Researcher: The target is a PBS lyase from Methanomicrobiales, or possibly one domain of it. Its site is mostly helical, with aromatic and other nonpolar side chains among several arginines.

Target sequence: MPTKIQRGDEMPKASPEKERIEYLISLLRVSDIDTRWRAARTLAGLGDIALSPLLSRVYDDDDNVRLLSIWALGRMGDLRAADAVSRCRDDDNHFVKMASEGAVSRLSR

Starting minibinder: MSKKEIAEIAAKALRRLKREYPDNEKFQDEAEDLLIVLTQKMAEAGLSPEEVLKVFERLYDDPEFLKAFLKALEEL

Backbone model:
Amino acid sequence: MPTKIQRGDEMPKASPEKERIEYLISLLRVSDIDTRWRAARTLAGLGDIALSPLLSRVYDDDDNVRLLSIWALGRMGDLRAADAVSRCRDDDNHFVKMASEGAVSRLSR
Amino acid sequence: MSKKEIAEIAAKALRRLKREYPDNEKFQDEAEDLLIVLTQKMAEAGLSPEEVLKVFERLYDDPEFLKAFLKALEEL
């Protein structure tokens, strides 16, 4: 049975690009502000391959993950994020609200 | 509580800067980034909402402080 992989029951390894994106997203919650922002800028520069991963994080429990995912989506300029970032204008966190307003503005240009 | 107040102070500062530069989208984007980062650094340093407010009030009331802020935006 092909599900009996030599590495036991482990799922197939994610592509190097997928692993890189998940690592960058994991940096959005670290305590060091400069590390968080560098990761967010890198994610914004990856374009299409980062879209779905970032969209999945706009409701994360961590305020910095939400903030920086929304910020990065706005910087990517991909209109597929417009509804999600617009909904985040109602976030409890005022930094997230601020980034959501900025992202909506950027996507409306 | 104090984080909420600090974030509100930052949001007001950004709205004011956007009103002063309504057609300069590059400046507005750079100001947003700098204000979020600066405000998070002030909160990490333990500044109270009152102390954060004074920093941003000085931004609008002190021409030399405003010049330094705009110079930092160019280096961002």
């Amino acid at each position: 049975m092909p599900t009996k992989i030599q590495r036991g029951d482990e799922m197939p390894k994610a592509s190097p690009e997928k692993e890189r994106i998940e690592y960058l997203i994991s940096l959005l919650r670290v305590s060091d502000i400069d590390t968080r922002w560098r990761a967010a800028r890198t994610l914004a520069g990856l374009g299409d391959i980062a879209l779905s991963p970032l969209l999945s994080r706009v409701y994360d429990d961590d305020d910095n993950v939400r903030l920086l995912s929304i910020w990065a989506l706005g910087r990517m300029g991909d209109l597929r994020a417009a509804d999600a970032v617009s909904r985040c204008r109602d976030d409890d966190n005022h930094f997230v609200k601020m980034a959501s307003e900025g992202a909506v503005s950027r996507l409306s240009r | 509580m104090s984080k909420k107040e600090i974030a509100e102070i930052a949001a007001k500062a950004l709205r004011r800067l956007k009103r002063e530069y309504p057609d300069n989208e590059k400046f507005q984007d750079e100001a947003e980034d700098l204000l979020i980062v600066l405000t998070q650094k002030m909160a990490e340093a333990g500044l109270s909402p009152e102390e954060v407010l004074k920093v941003f009030e000085r931004l609008y009331d002190d021409p030399e402080f405003l010049k330094a802020f705009l110079k930092a935006l160019e280096e961002l």

Modeller: All structures and effects of sequence changes here are computed, not measured.

Researcher: The first variant combines Glu8→Lys, Glu32→Pro and Lys41→Asp. Binder Glu8 rests on target His94, and Glu32 grazes target Met98, Ala99 and Gly102. Lys41 touches target Ile33 and forms a salt bridge with Asp34. Do the changes weaken or strengthen predicted binding?

Modeller: They weaken it greatly, leaving no reliable pose. Proline may disrupt the second helix, and aspartate may repel target Asp34, but their effects aren't separated.

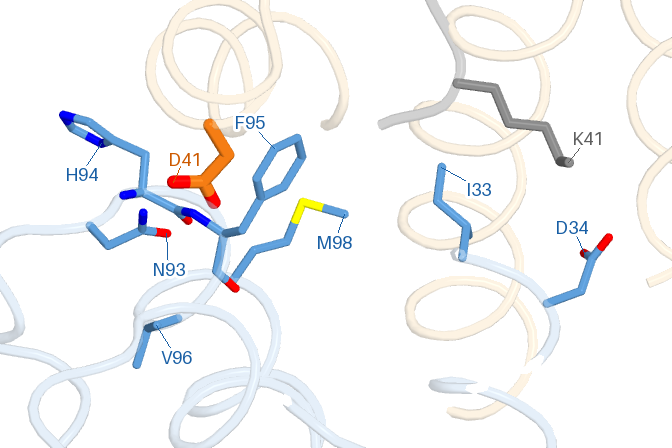
Lys41→Asp overlaid on the earlier pose near target Ile33 and Asp34, with the old side chain gray, the new orange and target residues blue. Throughout, dashed lines are the polar contacts of just the one model drawn; only those that persist from model to model count as bonds in the text.

Researcher: Next come Ala7→Tyr, Glu8→Ser and Lys41→Leu. Ala7 touches target Phe95, Glu8 target His94, and Lys41 target Ile33 and Asp34. Is this variant expected to bind worse?

Modeller: Yes, far worse, and it can't be placed with confidence. Crowding by tyrosine or loss of the lysine's salt bridge could contribute.

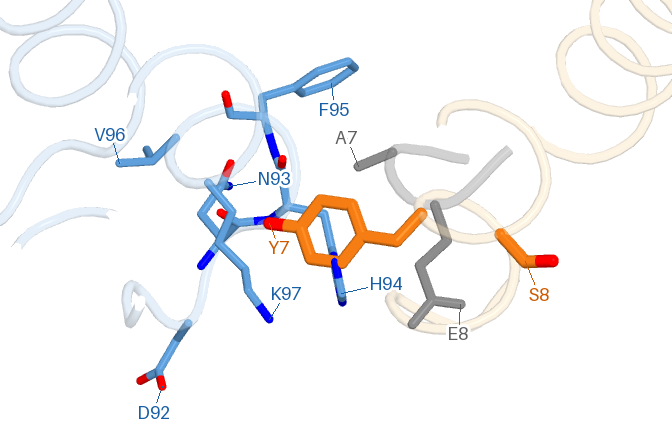
Ala7→Tyr and Glu8→Ser overlaid on the earlier pose near target His94 and Phe95.

Researcher: Leu35→Ala shortens a second-helix residue with no consistent target contact. Is it predicted to bind less well than the best design so far?

Modeller: Yes, less well, and its placement is uncertain. The contacts don't explain why. The starting design stays.

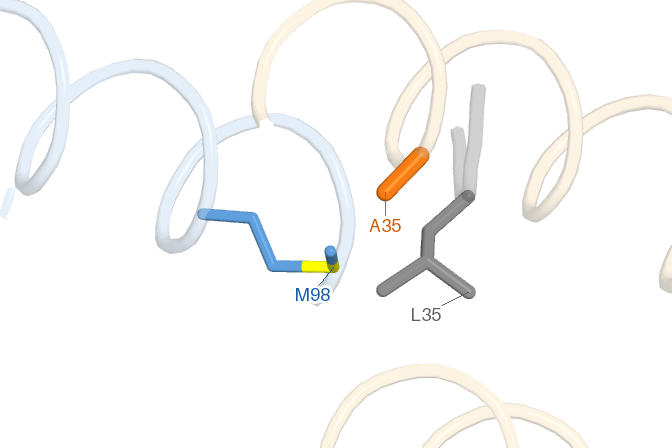
Leu35→Ala near target Met98.

Researcher: Glu32→Thr replaces the glutamate grazing target Met98, Ala99 and Gly102. Does it weaken or strengthen modelled binding?

Modeller: It strengthens it and is carried forward. Thr32 settles against target Met98, which may prefer a small, uncharged neighbour. Binder Ala11 gains target His94, and the salt bridge to target Arg106 passes from binder Asp29 to Asp33.

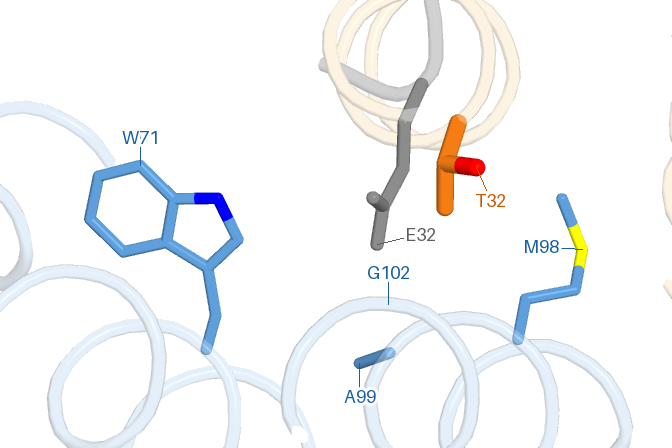
Glu32→Thr near target Met98, Ala99 and Gly102.

Researcher: Binder Gln40 hydrogen-bonds to target Arg36, Trp37 and Asn64 and lies against Phe95. Is Gln40→Glu expected to bind worse?

Modeller: Yes, far worse. Glutamate forms a salt bridge with target Arg36 and keeps the Trp37 bond, but loses Asn64 and Phe95. Binder Ile36 also loses target Phe95. This spot probably suits a neutral amide, which can donate hydrogen bonds as well as accept them.

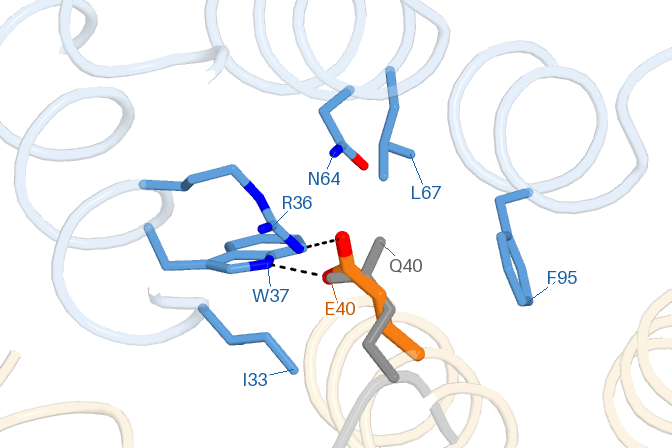
Gln40→Glu among target Arg36, Trp37, Asn64 and Phe95.

Researcher: With Thr32 present, binder Leu35 just brushes target Met98. Is Leu35→Ala predicted to bind less well than the best design so far?

Modeller: No, better, and it is kept. Alanine still only brushes target Met98, while binder Asp29 regains its bridge to target Arg106 and binder Leu76 reaches target Asp34. The same change hurt alongside Glu32, so its effect appears to depend on the residue one helical turn away.

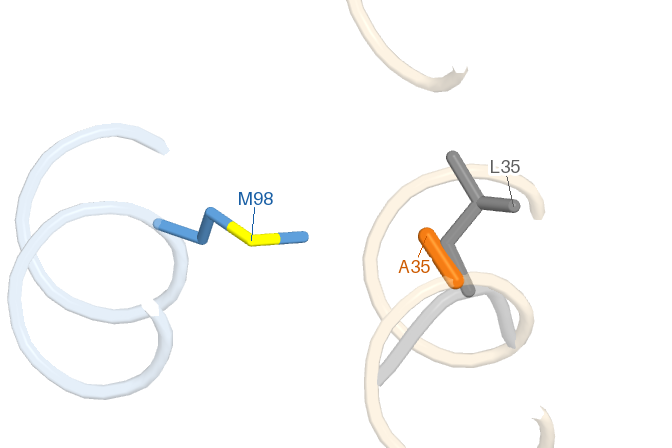
Leu35→Ala beside target Met98.

Researcher: In the binder's first helix, Ala7 sits against target His94 and Phe95. Does Ala7→Gly weaken or strengthen predicted binding?

Modeller: It strengthens it and joins the design. Glycine hardly touches either ring, but binder Ile6 and Ala10 now meet target Phe95. Removing the methyl group may let these neighbours approach, although binder Ala11 loses target Met98.

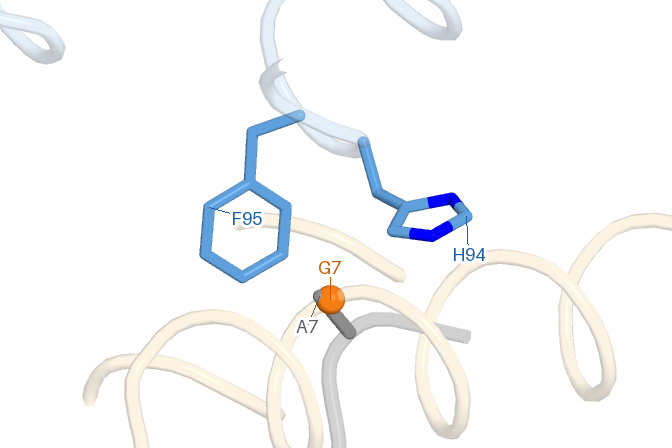
Ala7→Gly near target His94 and Phe95.

Researcher: Binder Asp33 lies against target Trp71 and hydrogen-bonds to it. Is Asp33→Tyr expected to bind worse?

Modeller: Yes, much worse. Tyrosine contacts target Trp37 and Trp71 and bonds to Arg41, but the Trp71 hydrogen bond disappears, as do binder Gln40's bonds to target Arg36 and Asn64. Accommodating the ring probably disturbs polar contacts along the helix.

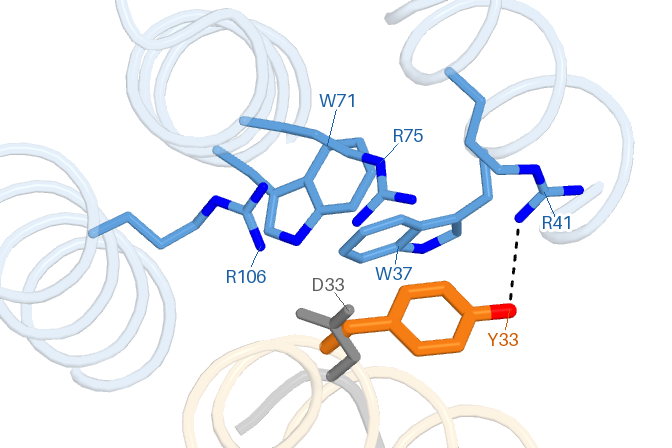
Asp33→Tyr among target Trp37, Arg41 and Trp71.

Researcher: Glu8→Lys alone reverses the charge resting on target His94. Is it predicted to bind less well than the best design so far?

Modeller: No, about as well, and it isn't adopted. Lysine rests on the same histidine, suggesting that this contact depends little on charge.

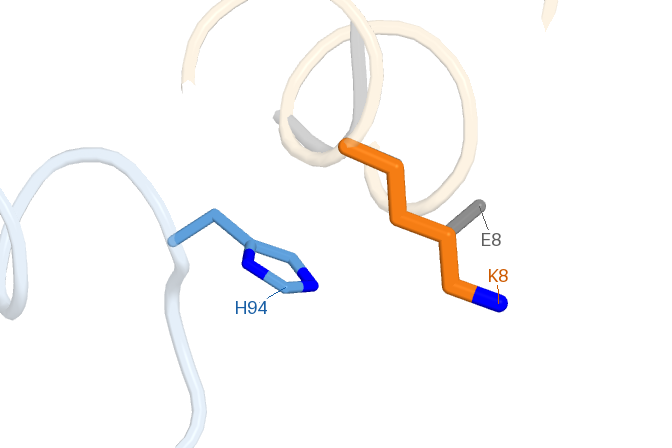
Glu8→Lys beside target His94.

Researcher: Binder Asp29 forms salt bridges with target Arg106 and Arg109. Does Asp29→Gln weaken or strengthen computed binding?

Modeller: It weakens it sharply, and no dependable pose emerges. A neutral amide probably can't replace a negative charge shared by two arginines.

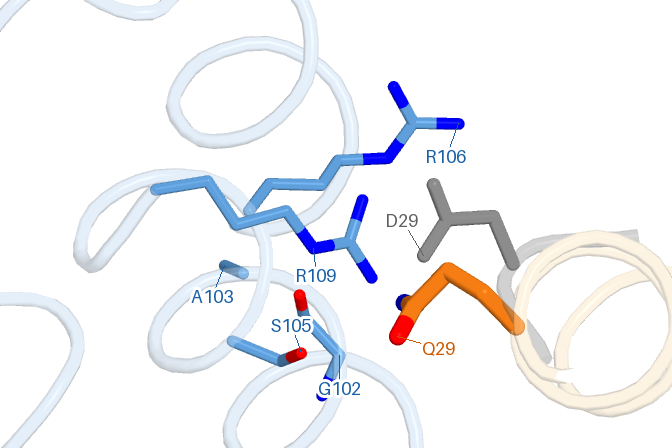
Asp29→Gln overlaid on the earlier pose near target Arg106 and Arg109.

Researcher: Glu44→Gln neutralizes a second-helix residue touching target Ile33. Is it expected to bind worse?

Modeller: No, about equally, so Glu44 stays. Glutamine keeps that contact and adds a hydrogen bond to target Ser31's backbone, with no evident benefit. The charge seems dispensable here.

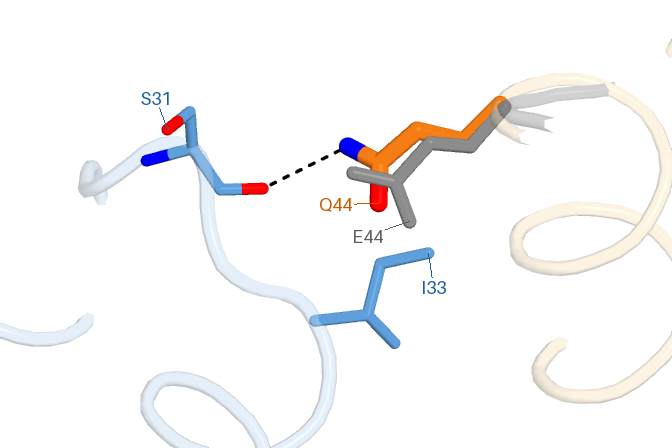
Glu44→Gln near target Ser31 and Ile33.

Researcher: Now Lys4→Asn, Ile36→Trp and Glu44→Tyr come together. Lys4 grazes target His94, Ile36 nestles among target Trp37, Leu67, Phe95 and Met98, and Glu44 touches target Ile33. Is this variant predicted to bind less well than the best design so far?

Modeller: Yes, far less well, with no trustworthy placement. Tryptophan may overfill the isoleucine's nonpolar pocket, though the other changes could share the blame.

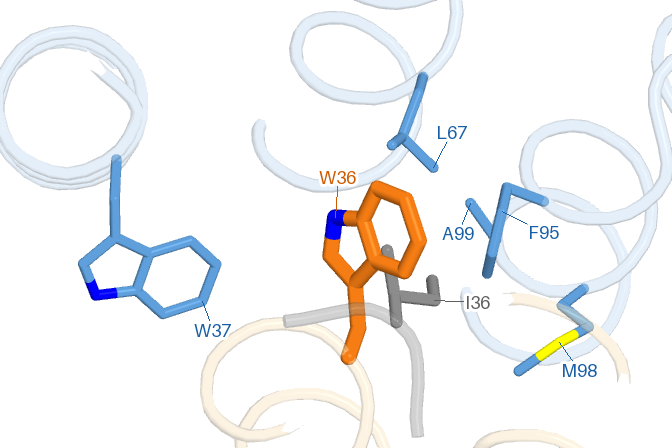
Ile36→Trp among target Trp37, Leu67, Phe95 and Met98.

Researcher: Binder Val37 leans on target Trp37. Does Val37→Phe weaken or strengthen modelled binding?

Modeller: Neither; it's steady, and valine stays. Phenylalanine touches both target Ile33 and Trp37, but binder Gln40 loses its hydrogen bonds to target Arg36 and Trp37. Gains and losses may cancel.

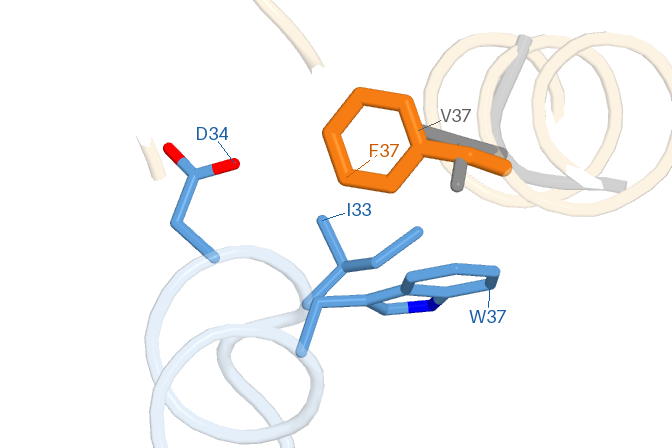
Val37→Phe near target Ile33 and Trp37.

Researcher: Binder Ala10 contacts target Phe95 and Met98. Is Ala10→Ile expected to bind worse?

Modeller: Yes, far worse. Isoleucine keeps only Met98, and binder Ile6 and Gln40 also lose target Phe95. The branched side chain may hold the binder away from that ring.

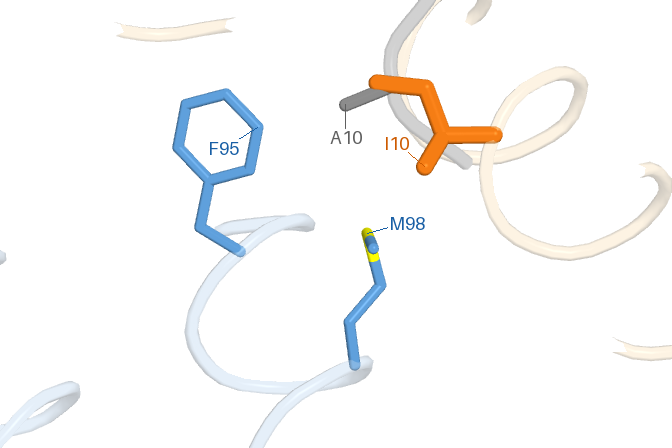
Ala10→Ile near target Phe95 and Met98.

Researcher: Another variant combines Glu8→Lys, Thr39→Gly and Leu73→Val. Glu8 touches target His94, Thr39 touches target Phe95, and Leu73, in the fourth helix, has no lasting target contact. Is it predicted to bind less well than the best design so far?

Modeller: No, better, and all three are kept. Lys8 retains target His94, Gly39 skims target Phe95, and Val73 skims target Arg41. Binder Ala11 and Ile36 gain target Met98 and Ala99 respectively, and binder Glu44 bridges to target Arg36, while binder Ile6 and Ala10 lose target Phe95. Glu8→Lys alone made little difference, so the smaller side chains may be responsible, but neither is isolated.

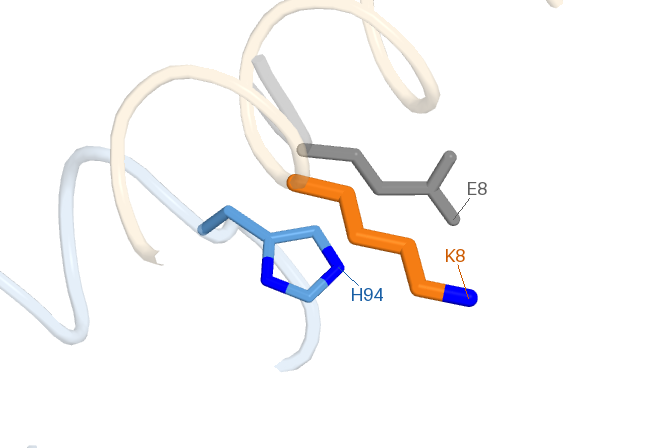
Glu8→Lys near target His94.

Researcher: Binder Thr32 now lightly touches target Met98 and Gly102. Does Thr32→Tyr weaken or strengthen predicted binding?

Modeller: It weakens it greatly. Tyrosine presses on both and hydrogen-bonds to the Met98 backbone, but the binder shifts. Despite new salt bridges to target Arg75 and Arg106, binder Lys8 loses target His94, and binder Ala10 and Ala11 lose target Met98. The ring probably levers the first helix away.

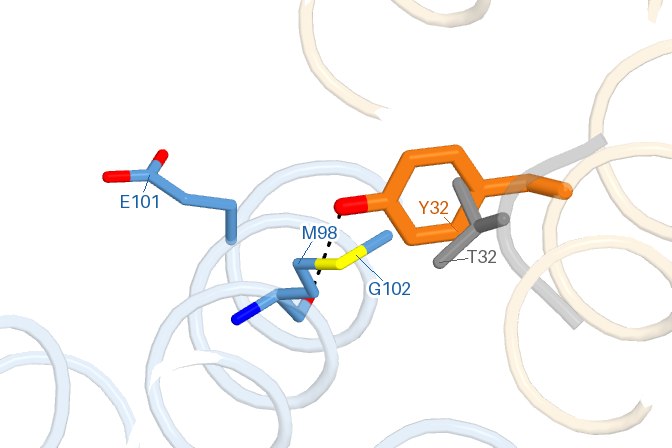
Thr32→Tyr near target Met98, Glu101 and Gly102.

Researcher: Which design is best overall?

Modeller: The one carrying Ala7→Gly, Glu8→Lys, Glu32→Thr, Leu35→Ala, Thr39→Gly and Leu73→Val. It is predicted to bind far better than the start, with a confidently modelled interface.

Final sequence: MSKKEIGKIAAKALRRLKREYPDNEKFQDEATDLAIVLGQKMAEAGLSPEEVLKVFERLYDDPEFLKAFLKAVEEL

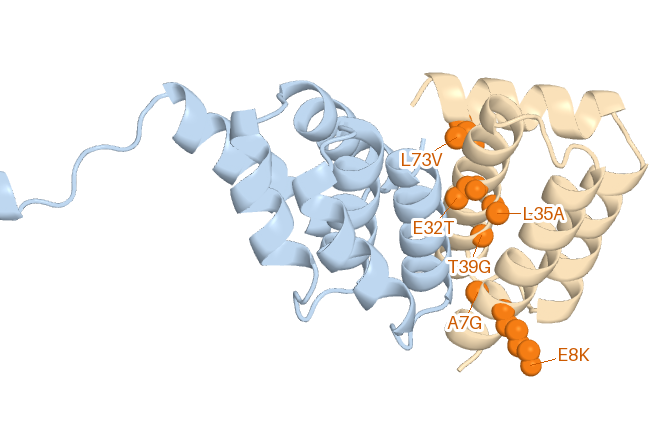
The final complex, with the target pale blue, the binder pale orange and side chains that differ from the start as orange spheres.

Researcher: What does this target want from a binder?

Modeller: The predictions favor an interface carried by the binder's second helix. At its centre, a medium-sized nonpolar residue, Ile36, fits among target Trp37, Leu67, Phe95 and Met98. Around it, they favor matched polar groups: acidic Asp29 for target Arg106 and Arg109, compact Asp33 for target Trp71, and Gln40's neutral amide for target Trp37 and Asn64. Binder Lys41 pairs with target Asp34, though it is never changed alone.

Facing target Phe95 and Met98, they favor small side chains at binder positions 7, 10 and 32, and possibly 39. Alanine at 35 helps once Thr32 is present, while binder positions 8, 37 and 44 tolerate some variation. The predictions argue against neutralizing binder position 29, making 40 acidic, or adding bulk at 10, 32, 33 and perhaps 36. A larger side chain can gain local contacts while costing more across the interface.